Editing a nanobody against a phage major tail protein

The target was the major tail protein of an uncultured Caudovirales phage, possibly a single domain of it: MGLSNTGGKITYLNMKGGKFARKQANGDIELFDAVDGVITAAEFKDDEYNGTKFRKLLLTLVDGDERYLVQVRTDSGYFRGLTNSIANADIAQPVKLIASSKQVDGKPQTTIFVNQGGHALKWKWTKDNMGELPPLDSVKLKGKTVYDNSKQLEFFEQFWLGLVKTAAHAPAAVEAEDEAPF

The starting binder was a nanobody of 125 residues, numbered sequentially rather than by an antibody scheme: DVQLVESGGGSVQAGGSLRLSCAASGKITSNTTIGWFRQAPGKEREGVAAGWWSGDRTYYADSVKGRFTVSLDNAENTVYLQMNSLKPEDTALYYCAARNVLLINPLFPILYDYWGQGTQVTVSS

Co-folded model of the target and the binder:
Amino acid sequence: MGLSNTGGKITYLNMKGGKFARKQANGDIELFDAVDGVITAAEFKDDEYNGTKFRKLLLTLVDGDERYLVQVRTDSGYFRGLTNSIANADIAQPVKLIASSKQVDGKPQTTIFVNQGGHALKWKWTKDNMGELPPLDSVKLKGKTVYDNSKQLEFFEQFWLGLVKTAAHAPAAVEAEDEAPF
Amino acid sequence: DVQLVESGGGSVQAGGSLRLSCAASGKITSNTTIGWFRQAPGKEREGVAAGWWSGDRTYYADSVKGRFTVSLDNAENTVYLQMNSLKPEDTALYYCAARNVLLINPLFPILYDYWGQGTQVTVSS
Repeated sequence: MGLSNTGGKITYLNMKGGKFARKQANGDIELFDAVDGVITAAEFKDDEYNGTKFRKLLLTLVDGDERYLVQVRTDSGYFRGLTNSIANADIAQPVKLIASSKQVDGKPQTTIFVNQGGHALKWKWTKDNMGELPPLDSVKLKGKTVYDNSKQLEFFEQFWLGLVKTAAHAPAAVEAEDEAPF
Repeated sequence: DVQLVESGGGSVQAGGSLRLSCAASGKITSNTTIGWFRQAPGKEREGVAAGWWSGDRTYYADSVKGRFTVSLDNAENTVYLQMNSLKPEDTALYYCAARNVLLINPLFPILYDYWGQGTQVTVSS
């Protein structure tokens, strides 16, 4: 009886500067524009950096022998863009996630675009079609309006959790079917 | 940690039936996914069927839909694979596997952390 490697490759990806970032064992950072795969899990966890608490999405994708775990803070433009596009995806089929960052007025605006079937997916919730997305809350503080997006972030989180619970395989049709490639 | 033990394999003629059992113990939760996989000689391990420990979702490979059924016995901490209308091409070593995450699209072996040692199913013509 010898030792064997029966597991596949696991790649952890964080968001950095409009890219997917992999930290290598020697500390170097490898950057990628995109990641492809079939979504197989979505989880939310709390984390902390420099005394600041935040929440993150842990998204698992599989592409052949590769398993990717993408970590996205829920307070980021990445999460908003990703969620809005995934809401229009067929979750049983492969997706391509494309990270982006551009400077607007000296500040980065970040997102993740989602392509499926060779096409970019539209956002589900827009200013012209908010659907069930809660509006931003606002309060006045010393004469200034301050916005609170916590209801929107909770709505997005519940969307992901609901998507996982409802994204079971389609019931088999009564006909025989060939296995679809991934 | 999770421990998995398969049983119920054997030899059967084509058209016959077998029921495999996967006895699970250890840290099993309502967030656990259990999968059945198989490996024939010279072939790669492939997904057969899977389900959530809650029983809320099941998944089947196209090659076994309508012939195989996954079920759960919470009292015995056991997952079953009922295999009907068996064919010679179902001959393989069958494995039970677990992951303590609710999986969608769960028929990829790479997703699973815990594995049993397997039980042989042989279907003769």

The site had two parts. The nanobody's CDR3 loop lay across target strands carrying T40, V62 and R67, while CDR2 met a target helix around K165 and A168. Nobody measured binding, and every structure and outcome here came from a predictive model. Each design was made from the best one so far, called the template, and compared with it. All edits were to the binder.

The first design combined I110G and D113P in CDR3. I110 had rested against target G8, V62, D65, E66 and R67, with a backbone hydrogen bond to R67, which D113 only grazed. Predicted binding was greatly reduced, and the model found no reliable pose. Glycine removes a hydrophobic side chain and proline restricts the backbone, so either could have been responsible.

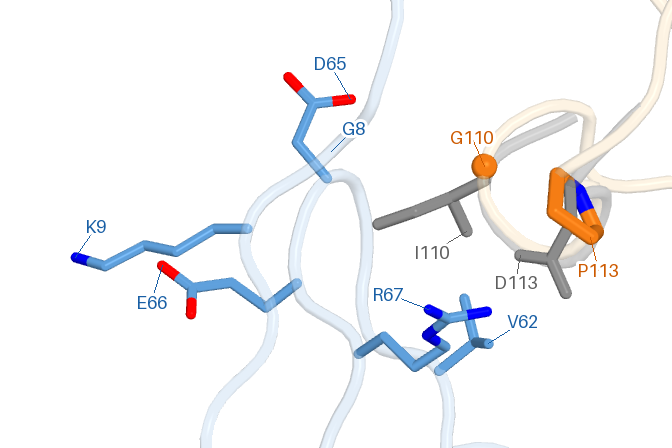
I110G and D113P on the template's pose near target V62 and R67, with old side chains gray, new ones orange and target residues blue. The close-ups each come from a single predicted structure, whose polar contacts are dashed; the text goes by what most predictions agree on, which may be fewer bonds.

Next came Y59T in CDR2 and L111E in CDR3. Y59 had leaned on target A168, and L111 on T40 and V62, with a backbone hydrogen bond to R67. This design was predicted to bind more tightly and became the template. In a shifted pose, T59 had no steady contact, while E111 kept the backbone bond and hydrogen-bonded to T40. Binder R99 gained a hydrogen bond to target T60 and D113 a salt bridge with R67, though I104 and N105 lost contacts around target V38 and I39. The new polar network may have helped, but neither edit could be credited alone.

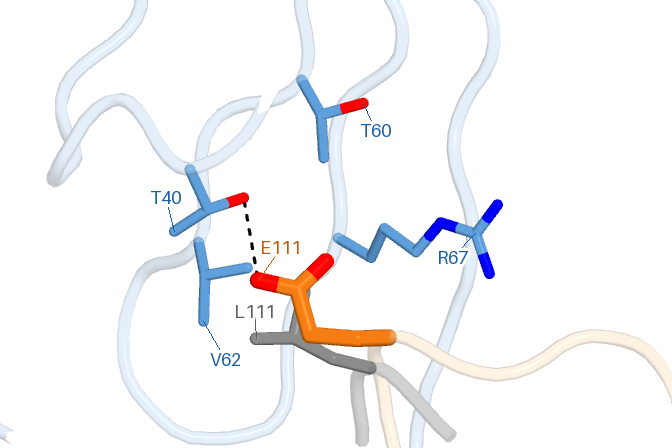
L111E with target T40, T60, V62 and R67.

E111A then removed the side chain that hydrogen-bonded to target T40. Predicted binding was essentially unchanged, and the template stayed. Alanine only brushed T40, V62 and R67, and the pose moved again, losing the bond from R99 to target T60 but bringing binder W52, L103 and N105 into new contacts. The glutamate was apparently dispensable, perhaps because other residues compensated.

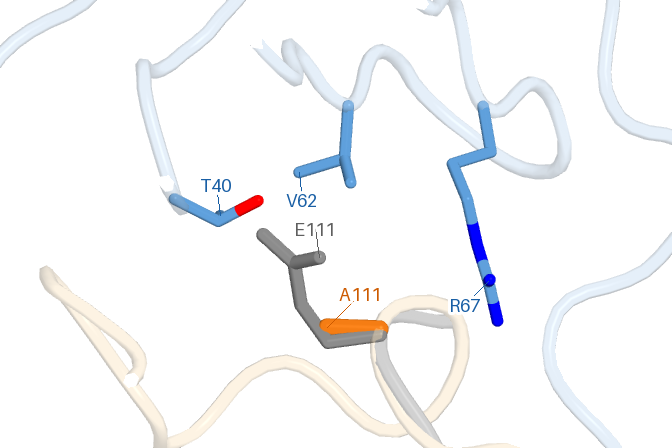
E111A near target T40, V62 and R67, with the old binder laid onto the new pose.

The following design paired R57K with I110T. R57, in CDR2, had scarcely reached target H169, whereas I110 lay against G8, V62, E66 and R67. It scored far below the template, with no dependable pose. The smaller, more polar threonine was the likelier cause, given how much isoleucine had touched, although the edits were not separated.

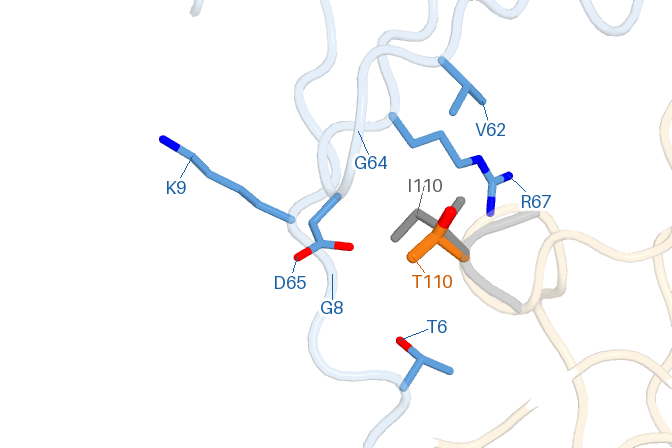
I110T on the template's pose near target G8, V62 and R67.

L102F enlarged a CDR3 residue that lightly touched target T40, A41, V164 and K165. The design was predicted to bind more weakly. The ring did settle against V164, K165 and A168 on the helix, but the pose shifted, and binder W52 lost target K165 while I110 lost G8. The new packing seemed to come at the expense of existing contacts.

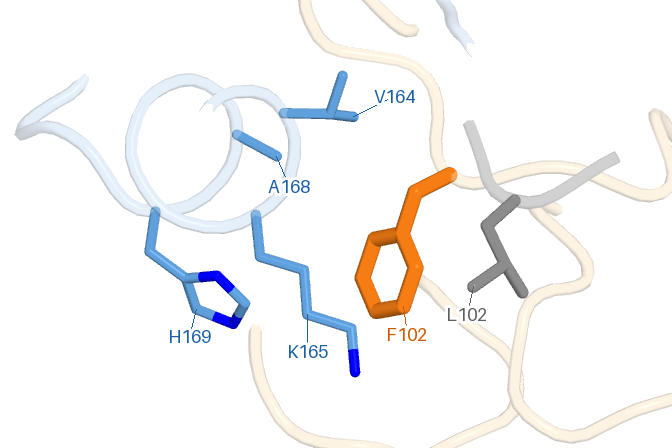
L102F with target V164, K165, A168 and H169.

R99Q was then combined with E111L. R99 had hydrogen-bonded to target T60 and lain against the similarly charged R67, and E111 had bonded to T40 and R67. The design scored about level with the template and was not kept. Q99 hardly touched R67, while L111 covered T40 and V62 and retained the backbone bond. With the pose shifted, W52 met target V164, and framework residues V70 and L72 met target F182. Lost hydrogen bonds may have been balanced by added packing and less charge repulsion.

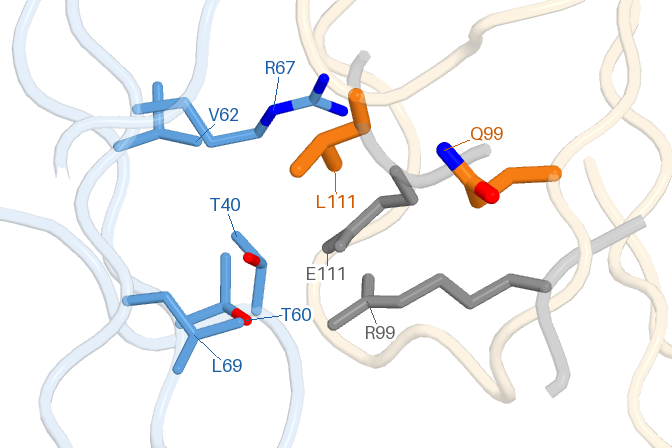
E111L and R99Q with target T40, T60, V62 and R67.

L103A shortened a CDR3 residue that only skimmed target T40 and A41. It was expected to reduce affinity sharply, and the model could not place the binder with confidence. Such faint contacts did not explain the loss, so the leucine may have been supporting the loop's shape.

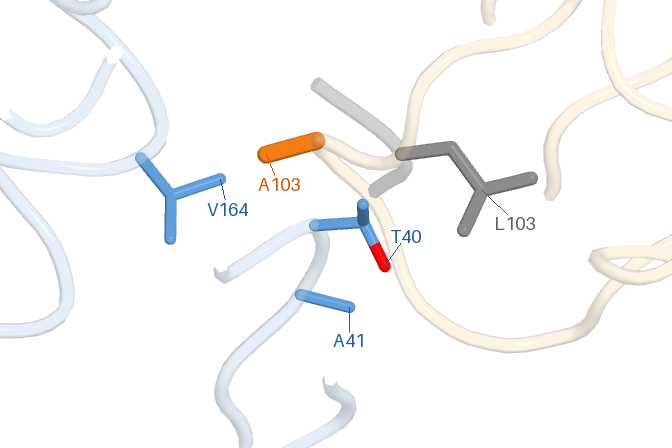
L103A on the template's pose near target T40, A41 and V164.

Back in CDR2, R57Y replaced the arginine that just reached target H169. Predicted binding was improved, and this design became the template. Y57 lay against A168 and H169 and hydrogen-bonded to the backbone of A168. A flat ring with a hydroxyl probably suited this part of the helix better than a flexible, charged chain.

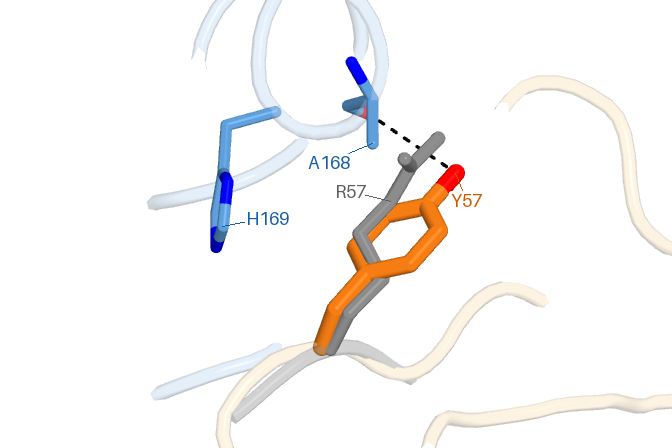
R57Y near target A168 and H169, with the old binder laid onto the new pose.

Nearby, W52Y changed the tryptophan resting on target K165, A168 and H169. The design fell far below the template in predicted binding and had no trustworthy pose. Tyrosine is also aromatic, but its smaller ring presumably could not cover the helix as the indole had.

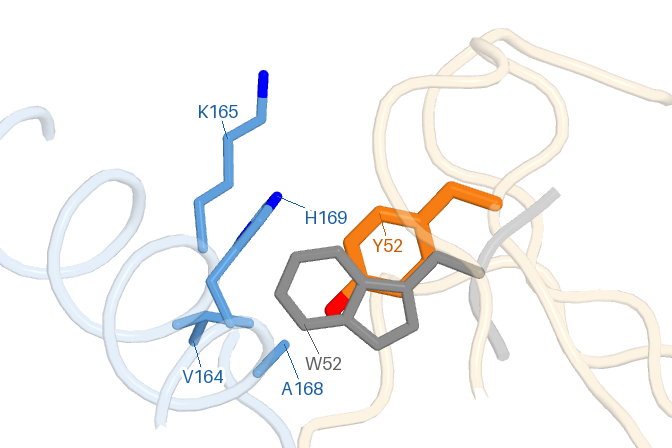
W52Y with target V164, K165, A168 and H169.

I110E put a carboxylate where isoleucine touched target G8, V62, D65, E66 and R67. A large drop in affinity was predicted, with no reliable pose. Although R67 offered an opposite charge, glutamate would also have faced two acidic residues and the nonpolar V62, a plausible mismatch.

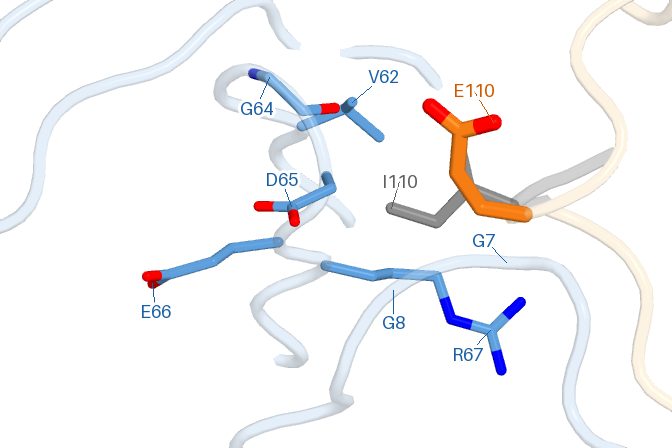
I110E on the template's pose near target V62, D65, E66 and R67.

I110S placed a small, uncharged side chain against the same target residues. This design was predicted to bind much more weakly, again without a settled pose. Charge alone therefore could not account for this position's sensitivity, and the loss of hydrophobic bulk seemed a better explanation.

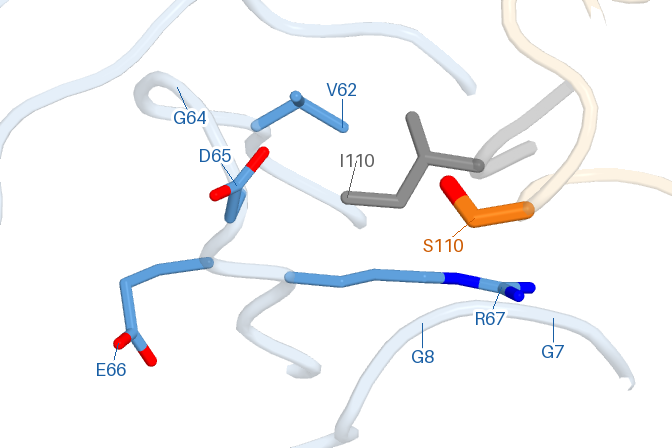
I110S with target G8, V62, D65, E66 and R67.

N100G and Y112H changed two CDR3 residues at the margin, which grazed target E43 and R67 respectively. Predicted binding was reduced. The replacements made the same faint contacts, but binder V101 no longer packed against target A41. A looser loop might have been the cause, though the contacts said little and neither edit was tested alone.

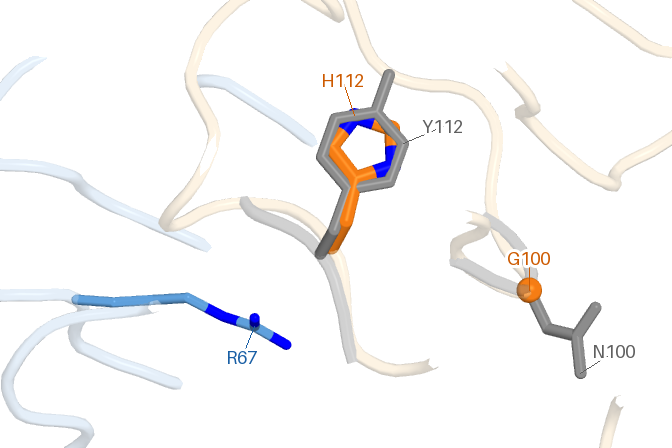
Y112H and N100G, with target R67.

L103Y introduced an aromatic ring where leucine now brushed target T40, A41 and A168. It scored far below the template, and no convincing pose emerged. With both a smaller and a larger residue faring poorly, the position appeared to depend on leucine's particular shape.

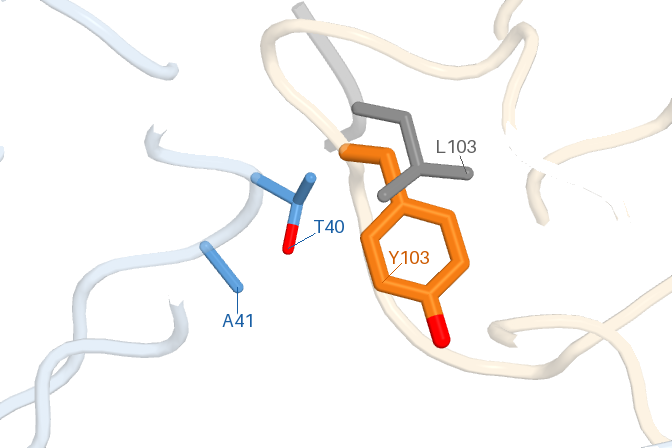
L103Y with target T40 and A41.

I110R brought a positive charge to the isoleucine's place among target G8, V62, D65, E66 and R67. The edit was expected to reduce affinity greatly, and the pose became uncertain. The acidic neighbors might have seemed good partners, but arginine would also have approached R67, and it probably could not reproduce isoleucine's compact, nonpolar fit.

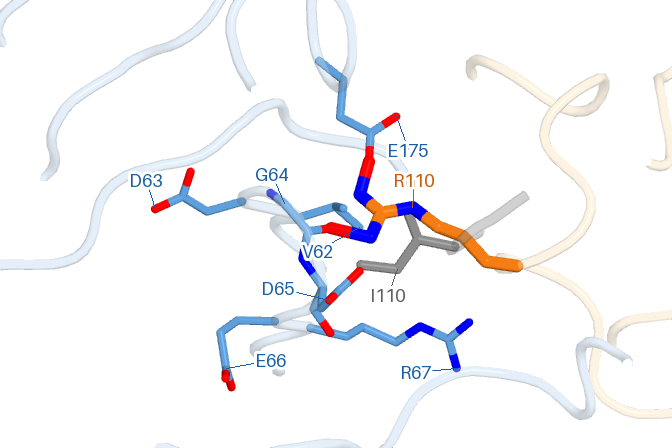
I110R with target V62, D65, E66 and R67.

E111F exchanged the glutamate bonded to target T40 and R67 for a phenyl ring. The model predicted far weaker binding and gave no firm pose. Since alanine and leucine had been accommodated here, crowding by the rigid ring was a likelier reason than the missing charge.

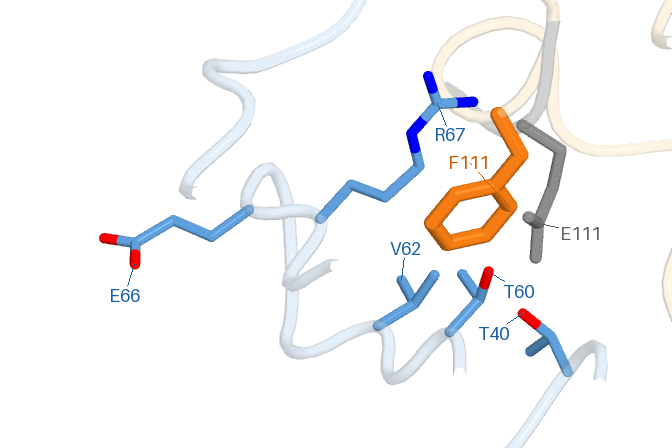
E111F on the template's pose near target T40, T60, V62 and R67.

L103F and N105H went in together. L103 had lightly touched target T40, A41 and A168, and N105 had done the same at V38 and T40. Predicted binding dropped steeply, leaving no credible pose. This fitted the earlier sensitivity of position 103, but the histidine's own effect remained unknown.

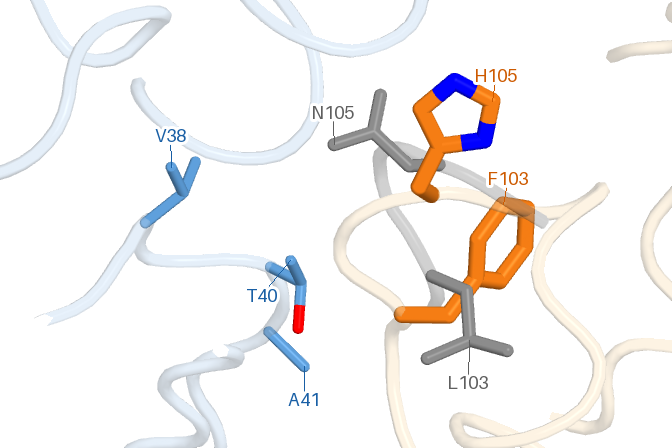
L103F and N105H on the template's pose near target V38, T40 and A41.

N105Y, made alone, replaced that asparagine at the fringe of target V38 and T40. The design was predicted to bind more tightly and became the template. Y105 packed against T40, and its broad ring probably turned a glancing contact with the strand into a useful one.

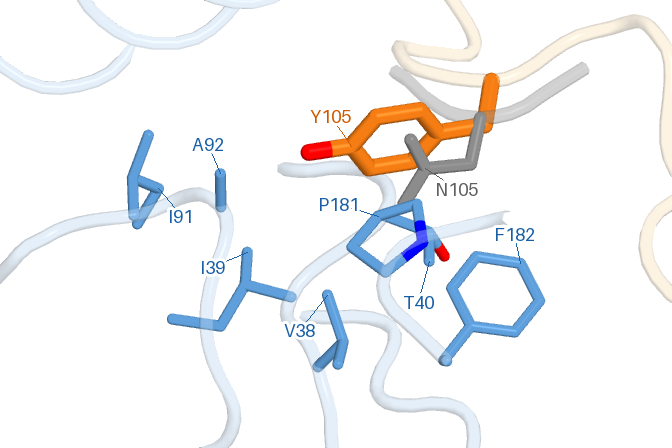
N105Y with target V38, I39, T40, I91 and A92.

L103E and E111K then placed an acid where leucine skimmed target T40, A41 and A168, and a base where glutamate bonded to T40 and R67. This design scored far below the template, with no reliable pose. Losing the leucine could have been enough, and lysine may also have been repelled by R67.

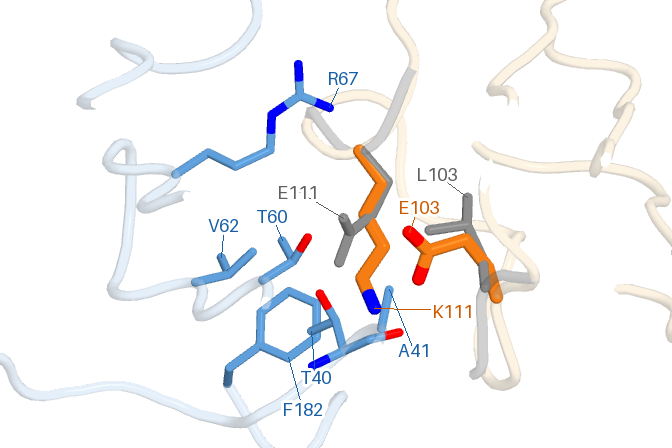
E111K and L103E on the template's pose near target T40, A41 and R67.

The best design overall carried R57Y, Y59T, N105Y and L111E. It had a confidently modelled interface and was predicted to bind much more tightly than the starting nanobody: DVQLVESGGGSVQAGGSLRLSCAASGKITSNTTIGWFRQAPGKEREGVAAGWWSGDYTTYADSVKGRFTVSLDNAENTVYLQMNSLKPEDTALYYCAARNVLLIYPLFPIEYDYWGQGTQVTVSS

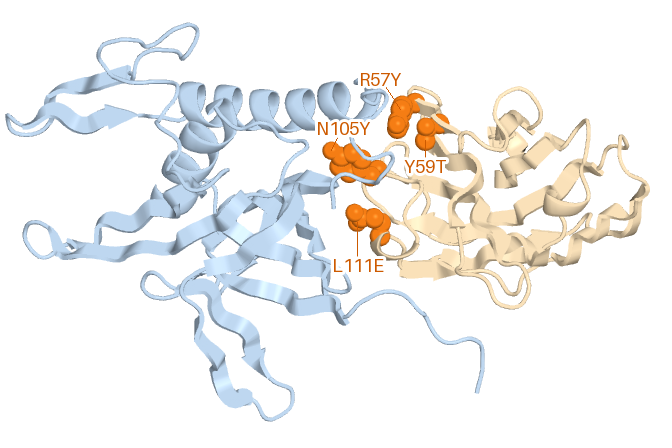
The final complex, with the target pale blue, the binder pale orange and side chains that differ from the start as orange spheres.

For this target, the predictions favored aromatic residues against the helix, with binder W52 covering K165, A168 and H169, and Y57 adding both packing and a hydrogen bond to the A168 backbone. On the strands they favored compact hydrophobic residues, above all I110 against target V62, D65 and E66. Binder I104, whose backbone bonded to target T40, and V101 also lay in the interface, though neither was varied, and tyrosine at 105 added packing on T40. Binder R99, E111 and D113 formed polar links to target T60, T40 and R67 respectively, but position 111 also tolerated alanine, or leucine alongside R99Q.

The predictions argued against small polar or charged residues at binder position 110, against shrinking W52, and against phenylalanine at 102 or 111. They also favored keeping L103, since every design that replaced it fared far worse, however little it touched the target.